# A minibinder for a hemerythrin domain-containing protein

An arginine stood out at this site on the target, a hemerythrin domain-containing protein from Streptosporangiaceae. Set among leucines, methionines and acidic residues, it offered both a hydrocarbon stem and a charged tip.

Target sequence: MAKVVQEGDVIDVIVEQHKRIRQLFSEVTHGRGKARAKAFAELAHLLTVHEEAEEKVVHPVTRGVARGVAEARVHEEDEAKKLLGRLVEMGPDAEGFEEMFSLLKHDVDTHATNEQREEFPKLREHCDEDRLRAMAEEFRGVQALKGGQRSR

Starting binder: MTREELDRELEELKKLAESGDEEEWLRAFVKIYDEAKASGISDKQFERASAPARRALRRARRRRRRRRRRR

Computed backbone of the complex, before any changes:
């Protein structure tokens, strides 16, 4: 089947992925055993490619018009990556995982809110819709490159 | 960090759970975890040493849930 190109802009893409990320957080929180481990692995992958695409495609544009807003988002993402790395190394069955995981959830929720309140309005002010749609294609392209590397 | 330093920090973390500032607790927990790991304290040693502080957090969470339902 030919790949269907999404007609939404980059903000639509990111918001949809935030919804999936929240669902995966819920699945880890309420899951046990193998199902929990699988949901956590899916969450870790999605967070990784999501933040990488934001850092390559979105935040550089924001930096051009609101440097502090962009730098704050990148800082939040760097801290989330460190926390995720600790959780991956610890493993979902370790004592202390739930405590550390709840901090990751808090930080990711806060980060998503900060994007919606502080960053996305700057993007809409500075970029026309054609630019935002082009950014969506770039965003998905960054994610697909990382996903394709793991398909073997 | 020494085992004595770890125990001191975890006792302070336990006390922090009673303040009700969960985010501060969680960030302190992560900081202590990193220090312990960098110092060669094993995962099992950390799990045992941190258990009282983690129980204090769970207790504080239960108290906050009960207060919300009564209001």
């Amino acid at each position: 089947m030919a790949k269907v190109v999404q007609e939404g802009d980059v903000i639509d893409v990111i918001v949809e992925q935030h919804k999936r990320i929240r669902q995966l957080f819920s699945e880890v929180t309420h899951g046990r055993g193998k199902a929990r481990a699988k949901a956590f692995a899916e969450l870790a992958h999605l967070l990784t490619v999501h933040e990488e695409a934001e850092e390559k495609v979105v935040h550089p544009v924001t930096r051009g018009v609101a440097r502090g807003v962009a730098e704050a988002r990148v800082h939040e993402e760097d801290e989330a990556k460190k926390l995720l790395g600790r959780l991956v190394e610890m493993g979902p069955d370790a004592e202390g995982f739930e405590e550390m995981f709840s901090l990751l959830k808090h930080d990711v929720d806060t980060h998503a809110t900060n994007e919606q309140r502080e960053e996305f309005p700057k993007l809409r002010e500075h970029c026309d819709e054609d630019r935002l749609r082009a950014m969506a294609e770039e965003f998905r392209g960054v994610q697909a490159l990382k996903g394709g590397q793991r398909s073997r | 960090m020494t085992r004595e330093e770890l125990d001191r920090e975890l006792e302070e973390l336990k006390k922090l759970a009673e303040s009700g500032d969960e985010e501060e607790w969680l960030r302190a927990f992560v900081k202590i975890y990193d220090e312990a790991k960098a110092s060669g304290i094993s995962d099992k040693q950390f799990e045992r040493a941190s258990a009282p502080a983690r129980r204090a957090l769970r207790r504080a969470r239960r108290r906050r849930r009960r207060r919300r339902r009564r209001r």

The 71-residue binder laid helix 2 across that arginine, target R86, with helix 3 alongside. Every structure and binding effect here was computed, not measured, and could be mistaken. Each variant was made from the parent, meaning the best design so far, and all replacements were in the binder.

## D34→Q and L57→H

Binder D34 formed a salt bridge with target R86, while L57 only grazed target E99. By prediction, this variant should bind far less tightly than the parent. It had no reliable placement on the target. Losing the charge pair was a plausible cause, though the histidine could have contributed.

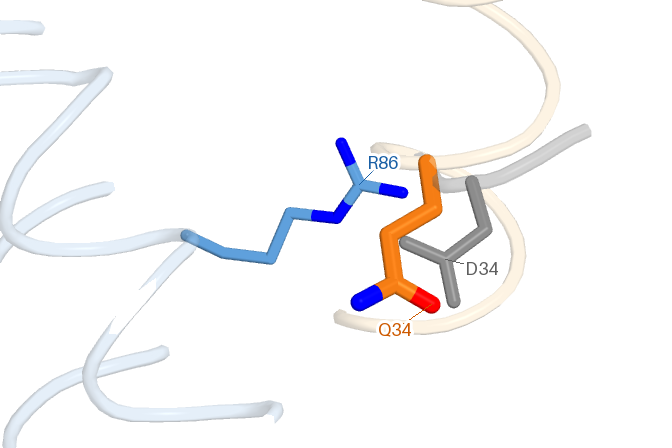
D34→Q beside target R86, with the old side chain gray, the new one orange and the target's residues blue. Each close-up shows one of several predicted models, with close polar atoms joined by dashes; the text counts only contacts that most of the models share.

## F29→M, V30→I and D34→I

Binder F29 rested on target G96 and E99, V30 on target L83, R86 and M100, and D34 paired with target R86. Given these replacements, the variant was expected to fall far short of the parent. No convincing complex emerged, perhaps because the central packing was reshaped just as the acid was removed.

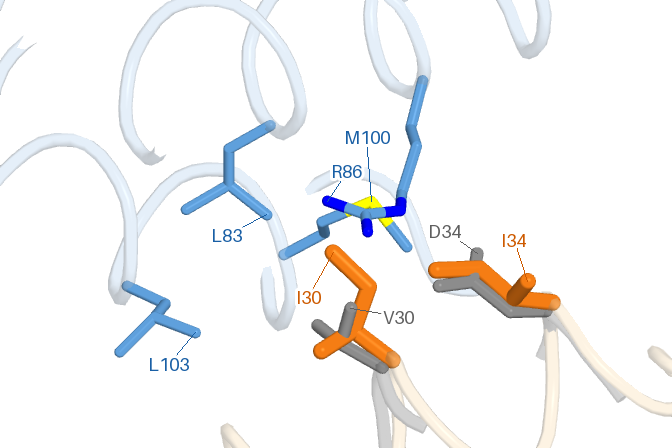
V30→I and D34→I, laid onto the earlier pose, with target L83, R86, M100 and L103.

## E23→L, V30→M and R54→S

Binder E23 hydrogen-bonded to target H106, V30 sat centrally, and R54 bridged to target E95. The prediction classed this variant as strongly affinity-reducing. Its position was uncertain, so lost polar contacts and crowding by methionine both remained possible explanations.

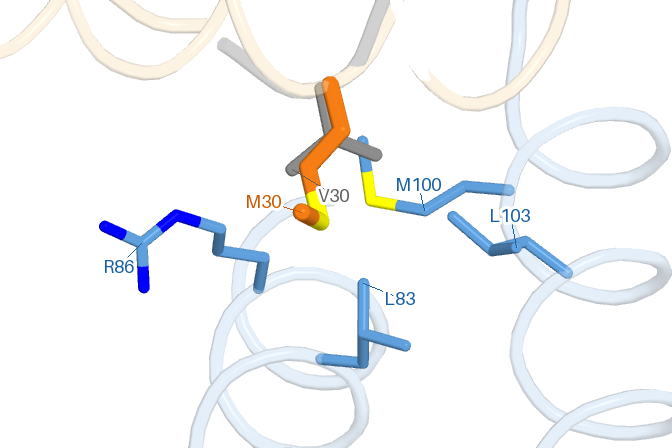
V30→M among target L83, R86, M100 and L103.

## E23→K, R27→I and Y33→S

Binder E23 touched target H106, R27 paired with target D107, and Y33 covered target R86, M90 and M100. Predicted affinity, with the parent as reference, decreased sharply. No dependable pose remained. Serine presumably could not replace a broad ring, nor isoleucine a charge.

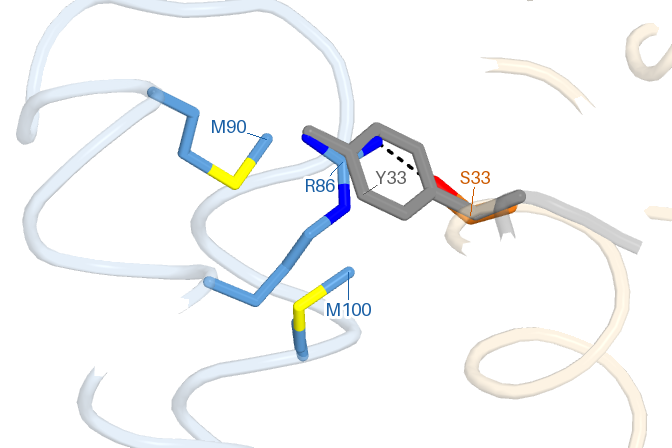
Y33→S facing target R86, M90 and M100.

## L26→M and E47→Q

Binder L26 lay against target E99 and L103, and E47 against target E95. Modelled binding by this variant trailed that of the parent. M26 touched target S102 and L103 but left E99, while Q47 kept its neighbor. The shift suggested that flexible methionine fitted less well than branched leucine.

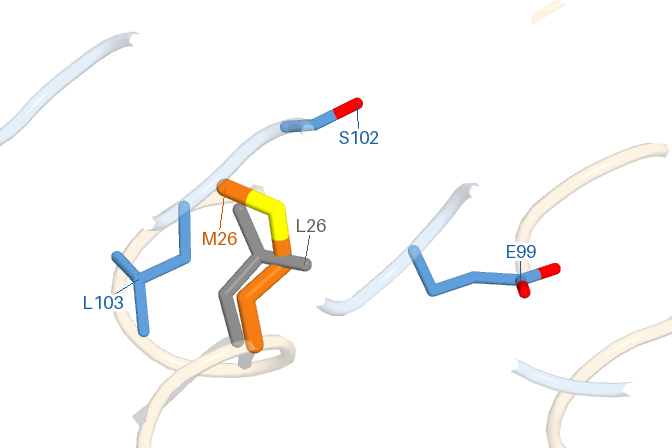
L26→M with target E99, S102 and L103.

## E22→L, E23→I and E47→Q

Binder E22 had no lasting contact, E23 bonded to target H106 near the like-charged D107, and E47 touched target E95. This variant should, by prediction, bind about as well as the parent. I23 and Q47 still leaned on target H106 and E95 respectively, and binder L26 gained target S102. Relief from repulsion may have offset the lost hydrogen bond. The parent was kept.

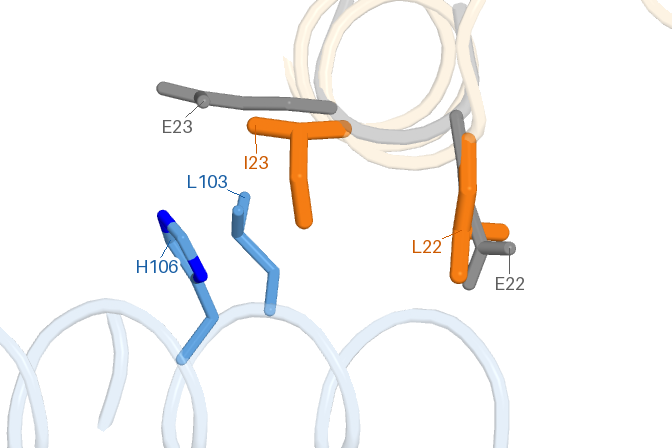
E23→I and E22→L with target L103 and H106.

## R27→K and D34→L

Binder R27 lay across target L103 and paired with D107, while binder D34 paired with target R86. Given both replacements, the variant was expected to bind far more weakly than the parent. It could not be placed with confidence. Leucine could form no salt bridge, and lysine may have imitated arginine poorly.

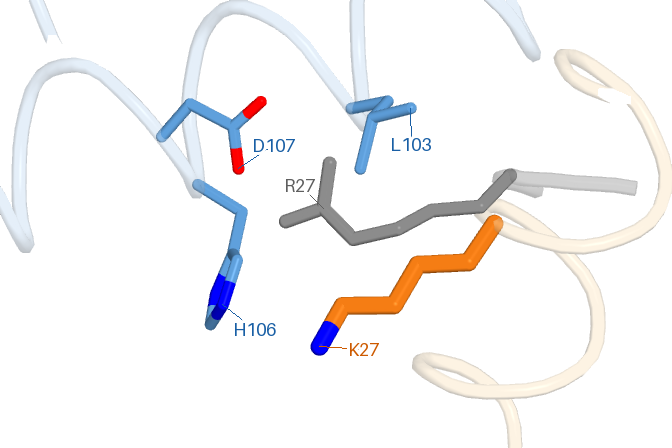
R27→K beside target L103, H106 and D107.

## L26→M and F29→M

Binder L26 and F29 both touched target E99, and reached target L103 and G96 respectively. The computed classification was strongly affinity-reducing. No trustworthy pose was found. Since L26→M had appeared in a milder loss, suspicion fell on removing the flat ring from its seat on glycine.

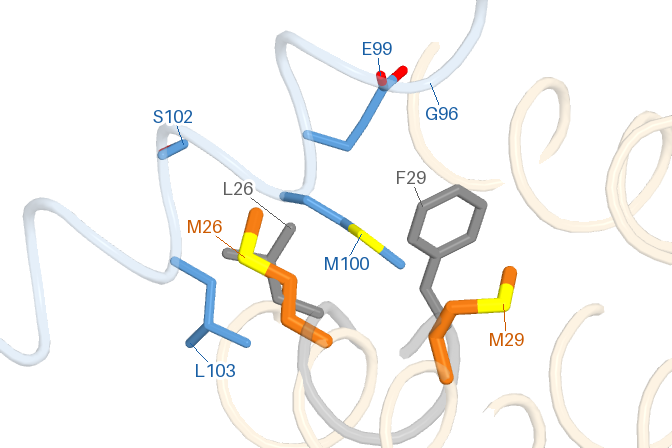
L26→M and F29→M with target G96, E99, M100, S102 and L103.

## A51→R and R71→Q

Neither binder A51, in helix 3, nor R71, at the chain's end, held a steady contact. Predicted affinity increased relative to the parent. R51 formed a salt bridge with target E95, binder F29 gained target M100, and Q71 stayed free. The new charge pair at the target's loop seemed the likelier cause, and both replacements were carried forward.

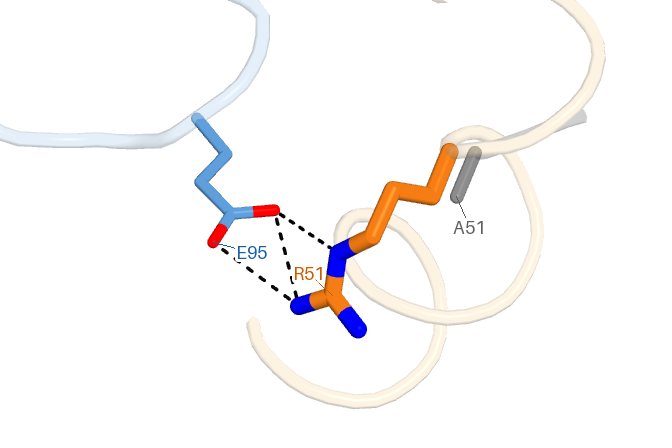
A51→R beside target E95.

## L26→A and R51→A

Binder L26 touched target E99 and L103, and R51 paired with target E95. Modelled binding fell far behind the parent's. A26 kept only target L103, and the bridge from position 51 vanished. Binder F29 also lost target E99, and binder R61 lost target S102. Both truncations probably mattered.

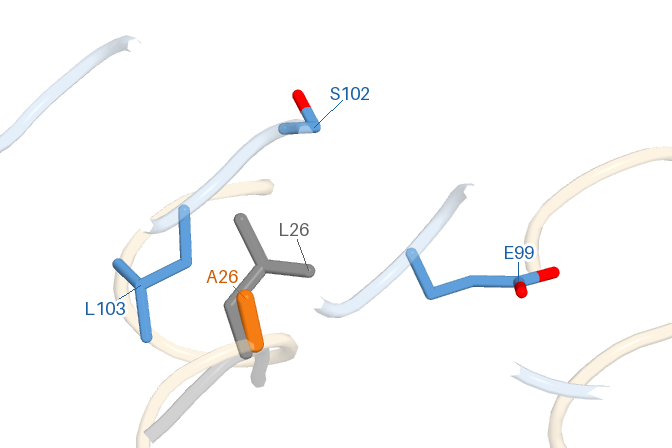
L26→A with target E99, S102 and L103.

## L26→Y and F29→G

Binder L26 and F29 together covered target G96, E99, M100 and L103. The prediction was that this variant should bind much less tightly than the parent. The binder moved, putting Y26 against target E52, K56, V142 and L145, with G29 just brushing that leucine. Adding bulk while stripping a nearby ring likely spoiled the original fit.

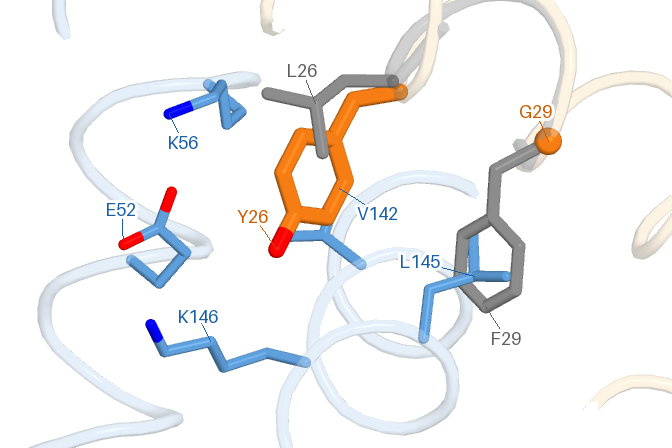
L26→Y and F29→G, with the old binder laid onto the new pose, near target E52, K56, V142, L145 and K146.

## E22→L, E23→I and L26→Q

Binder E22 was free, E23 bonded to target H106, and L26 touched target E99 and L103. Given these replacements, the variant was expected to fall well short of the parent. L22 stayed free, and I23 met target L103 and H106. Q26 kept target L103 and hydrogen-bonded to S102, which binder R61 released. The first two replacements had been tolerated earlier, so polar glutamine was the likely problem.

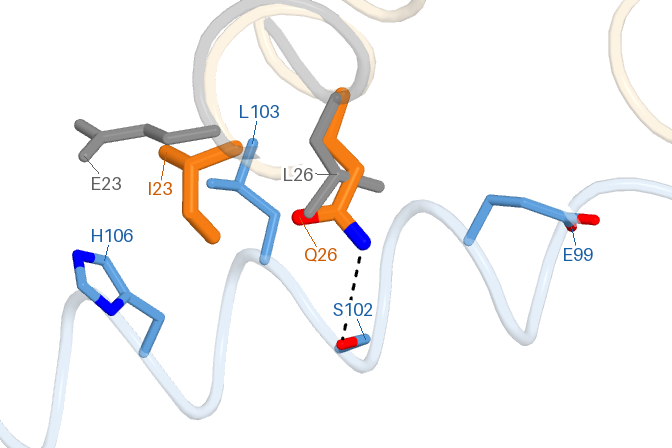
L26→Q and E23→I with target E99, S102, L103 and H106.

## L26→N, K37→H and R51→Q

Binder L26 rested on target E99 and L103, while K37 and R51 bridged to target E89 and E95. This variant was predicted to be severely affinity-reducing. Its placement was unresolved, plausibly because it gave up nonpolar packing and two positive charges together.

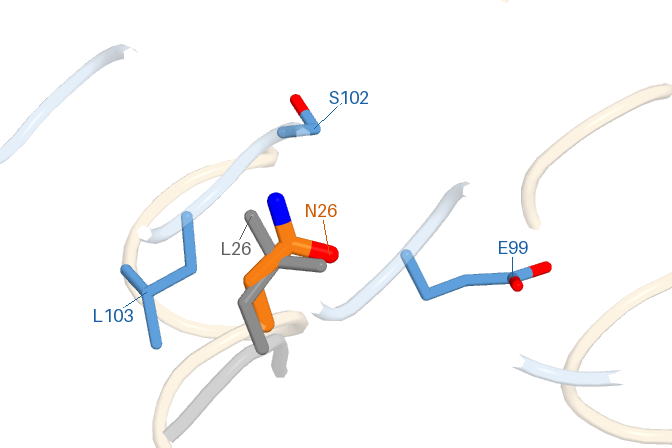
L26→N with target E99, S102 and L103.

## E23→K, D34→S and R61→Q

Binder E23, D34 and R61 made polar contacts with target H106, R86 and S102, respectively. Computed affinity dropped steeply from the parent's. No credible complex appeared. Every variant lacking D34 had fared this way, which implicated its salt bridge, although D34 was never replaced alone.

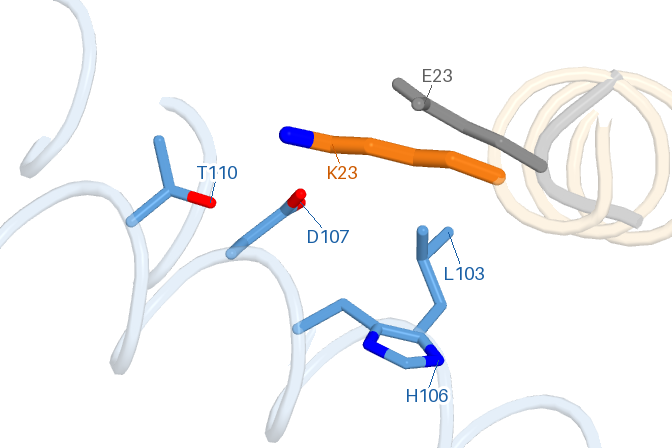
E23→K near target L103, H106, D107 and T110.

## E23→I, D43→L and E47→Q

Binder E23 bonded to target H106 near D107, binder D43 had no regular partner, and E47 pressed against the like-charged target E95. Predicted binding surpassed that of the parent. I23 rested on target H106, L43 reached target M90, and Q47 hydrogen-bonded to the backbone of target E95.

E23→I and E47→Q had appeared in a neutral variant, pointing toward the new leucine contact, though the backgrounds differed. Shedding acids near an acidic surface may also have helped. All three were carried forward.

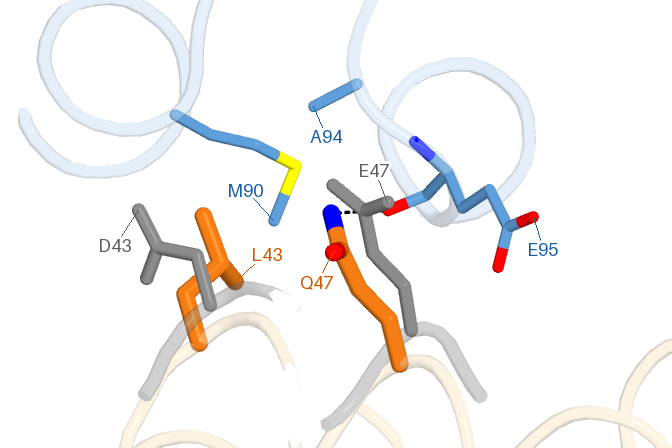
E47→Q and D43→L with target M90, A94 and E95.

## K31→S, R61→E and R68→A

Of these binder residues, only R61 had a steady contact, a hydrogen bond to target S102. As modelled, the variant should bind about as well as the parent. None of the new side chains engaged the target, suggesting that bond was dispensable. The parent stayed.

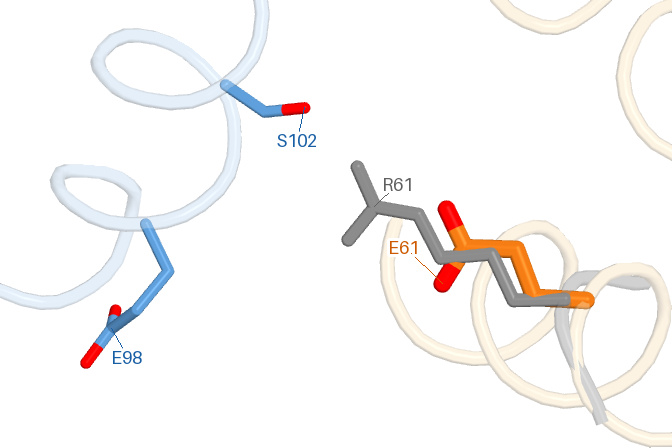
R61→E near target E98 and S102.

## S19→T and L57→Y

Binder S19, in helix 1, lay outside the interface, and L57 skimmed target E99. Given this pair, the variant was expected to roughly equal the parent in binding. T19 remained free, Y57 settled against target E99, and binder R61 lost target S102. These peripheral changes apparently mattered little, and neither replacement was kept.

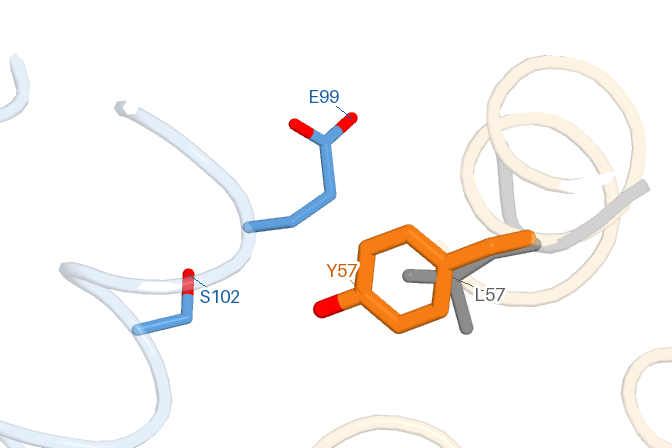
L57→Y beside target E99 and S102.

## What the predictions favored

The best design carried E23→I, D43→L, E47→Q, A51→R and R71→Q. It had a confidently modelled interface and was predicted to bind better than the start.

Final binder: MTREELDRELEELKKLAESGDEIEWLRAFVKIYDEAKASGISLKQFQRASRPARRALRRARRRRRRRRRRQ

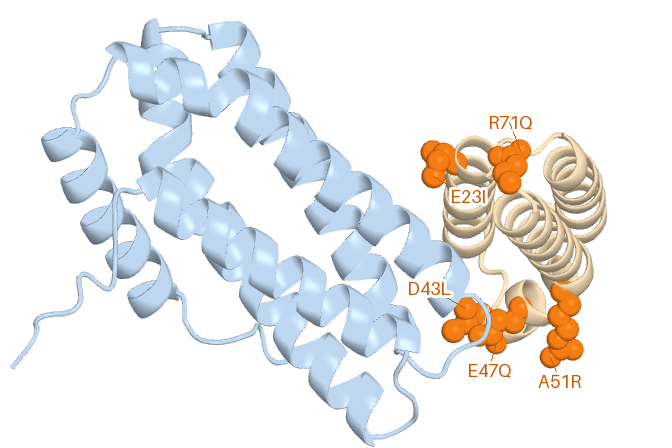
The final complex, with the target pale blue, the binder pale orange and side chains that differ from the start as orange spheres.

The predictions favored preserving the core of binder helix 2: leucine at 26 against target L103, valine at 30 against target L83 and M100, and rings at 29 and 33 over target G96 and M90. Around it they favored complementary charges, with binder R27, D34 and K37 facing target D107, R86 and E89. On helix 3, they favored leucine at 43 for target M90, and arginines at 51 and 54 with neutral glutamine at 47 for target E95.

Because replacements always came in groups, these assignments remained inferences. Binder positions 23, 57 and 61 tolerated some change. The changes to avoid were resizing L26 or making it polar, removing the rings at 29 and 33, and giving up salt bridges, especially the one to target R86.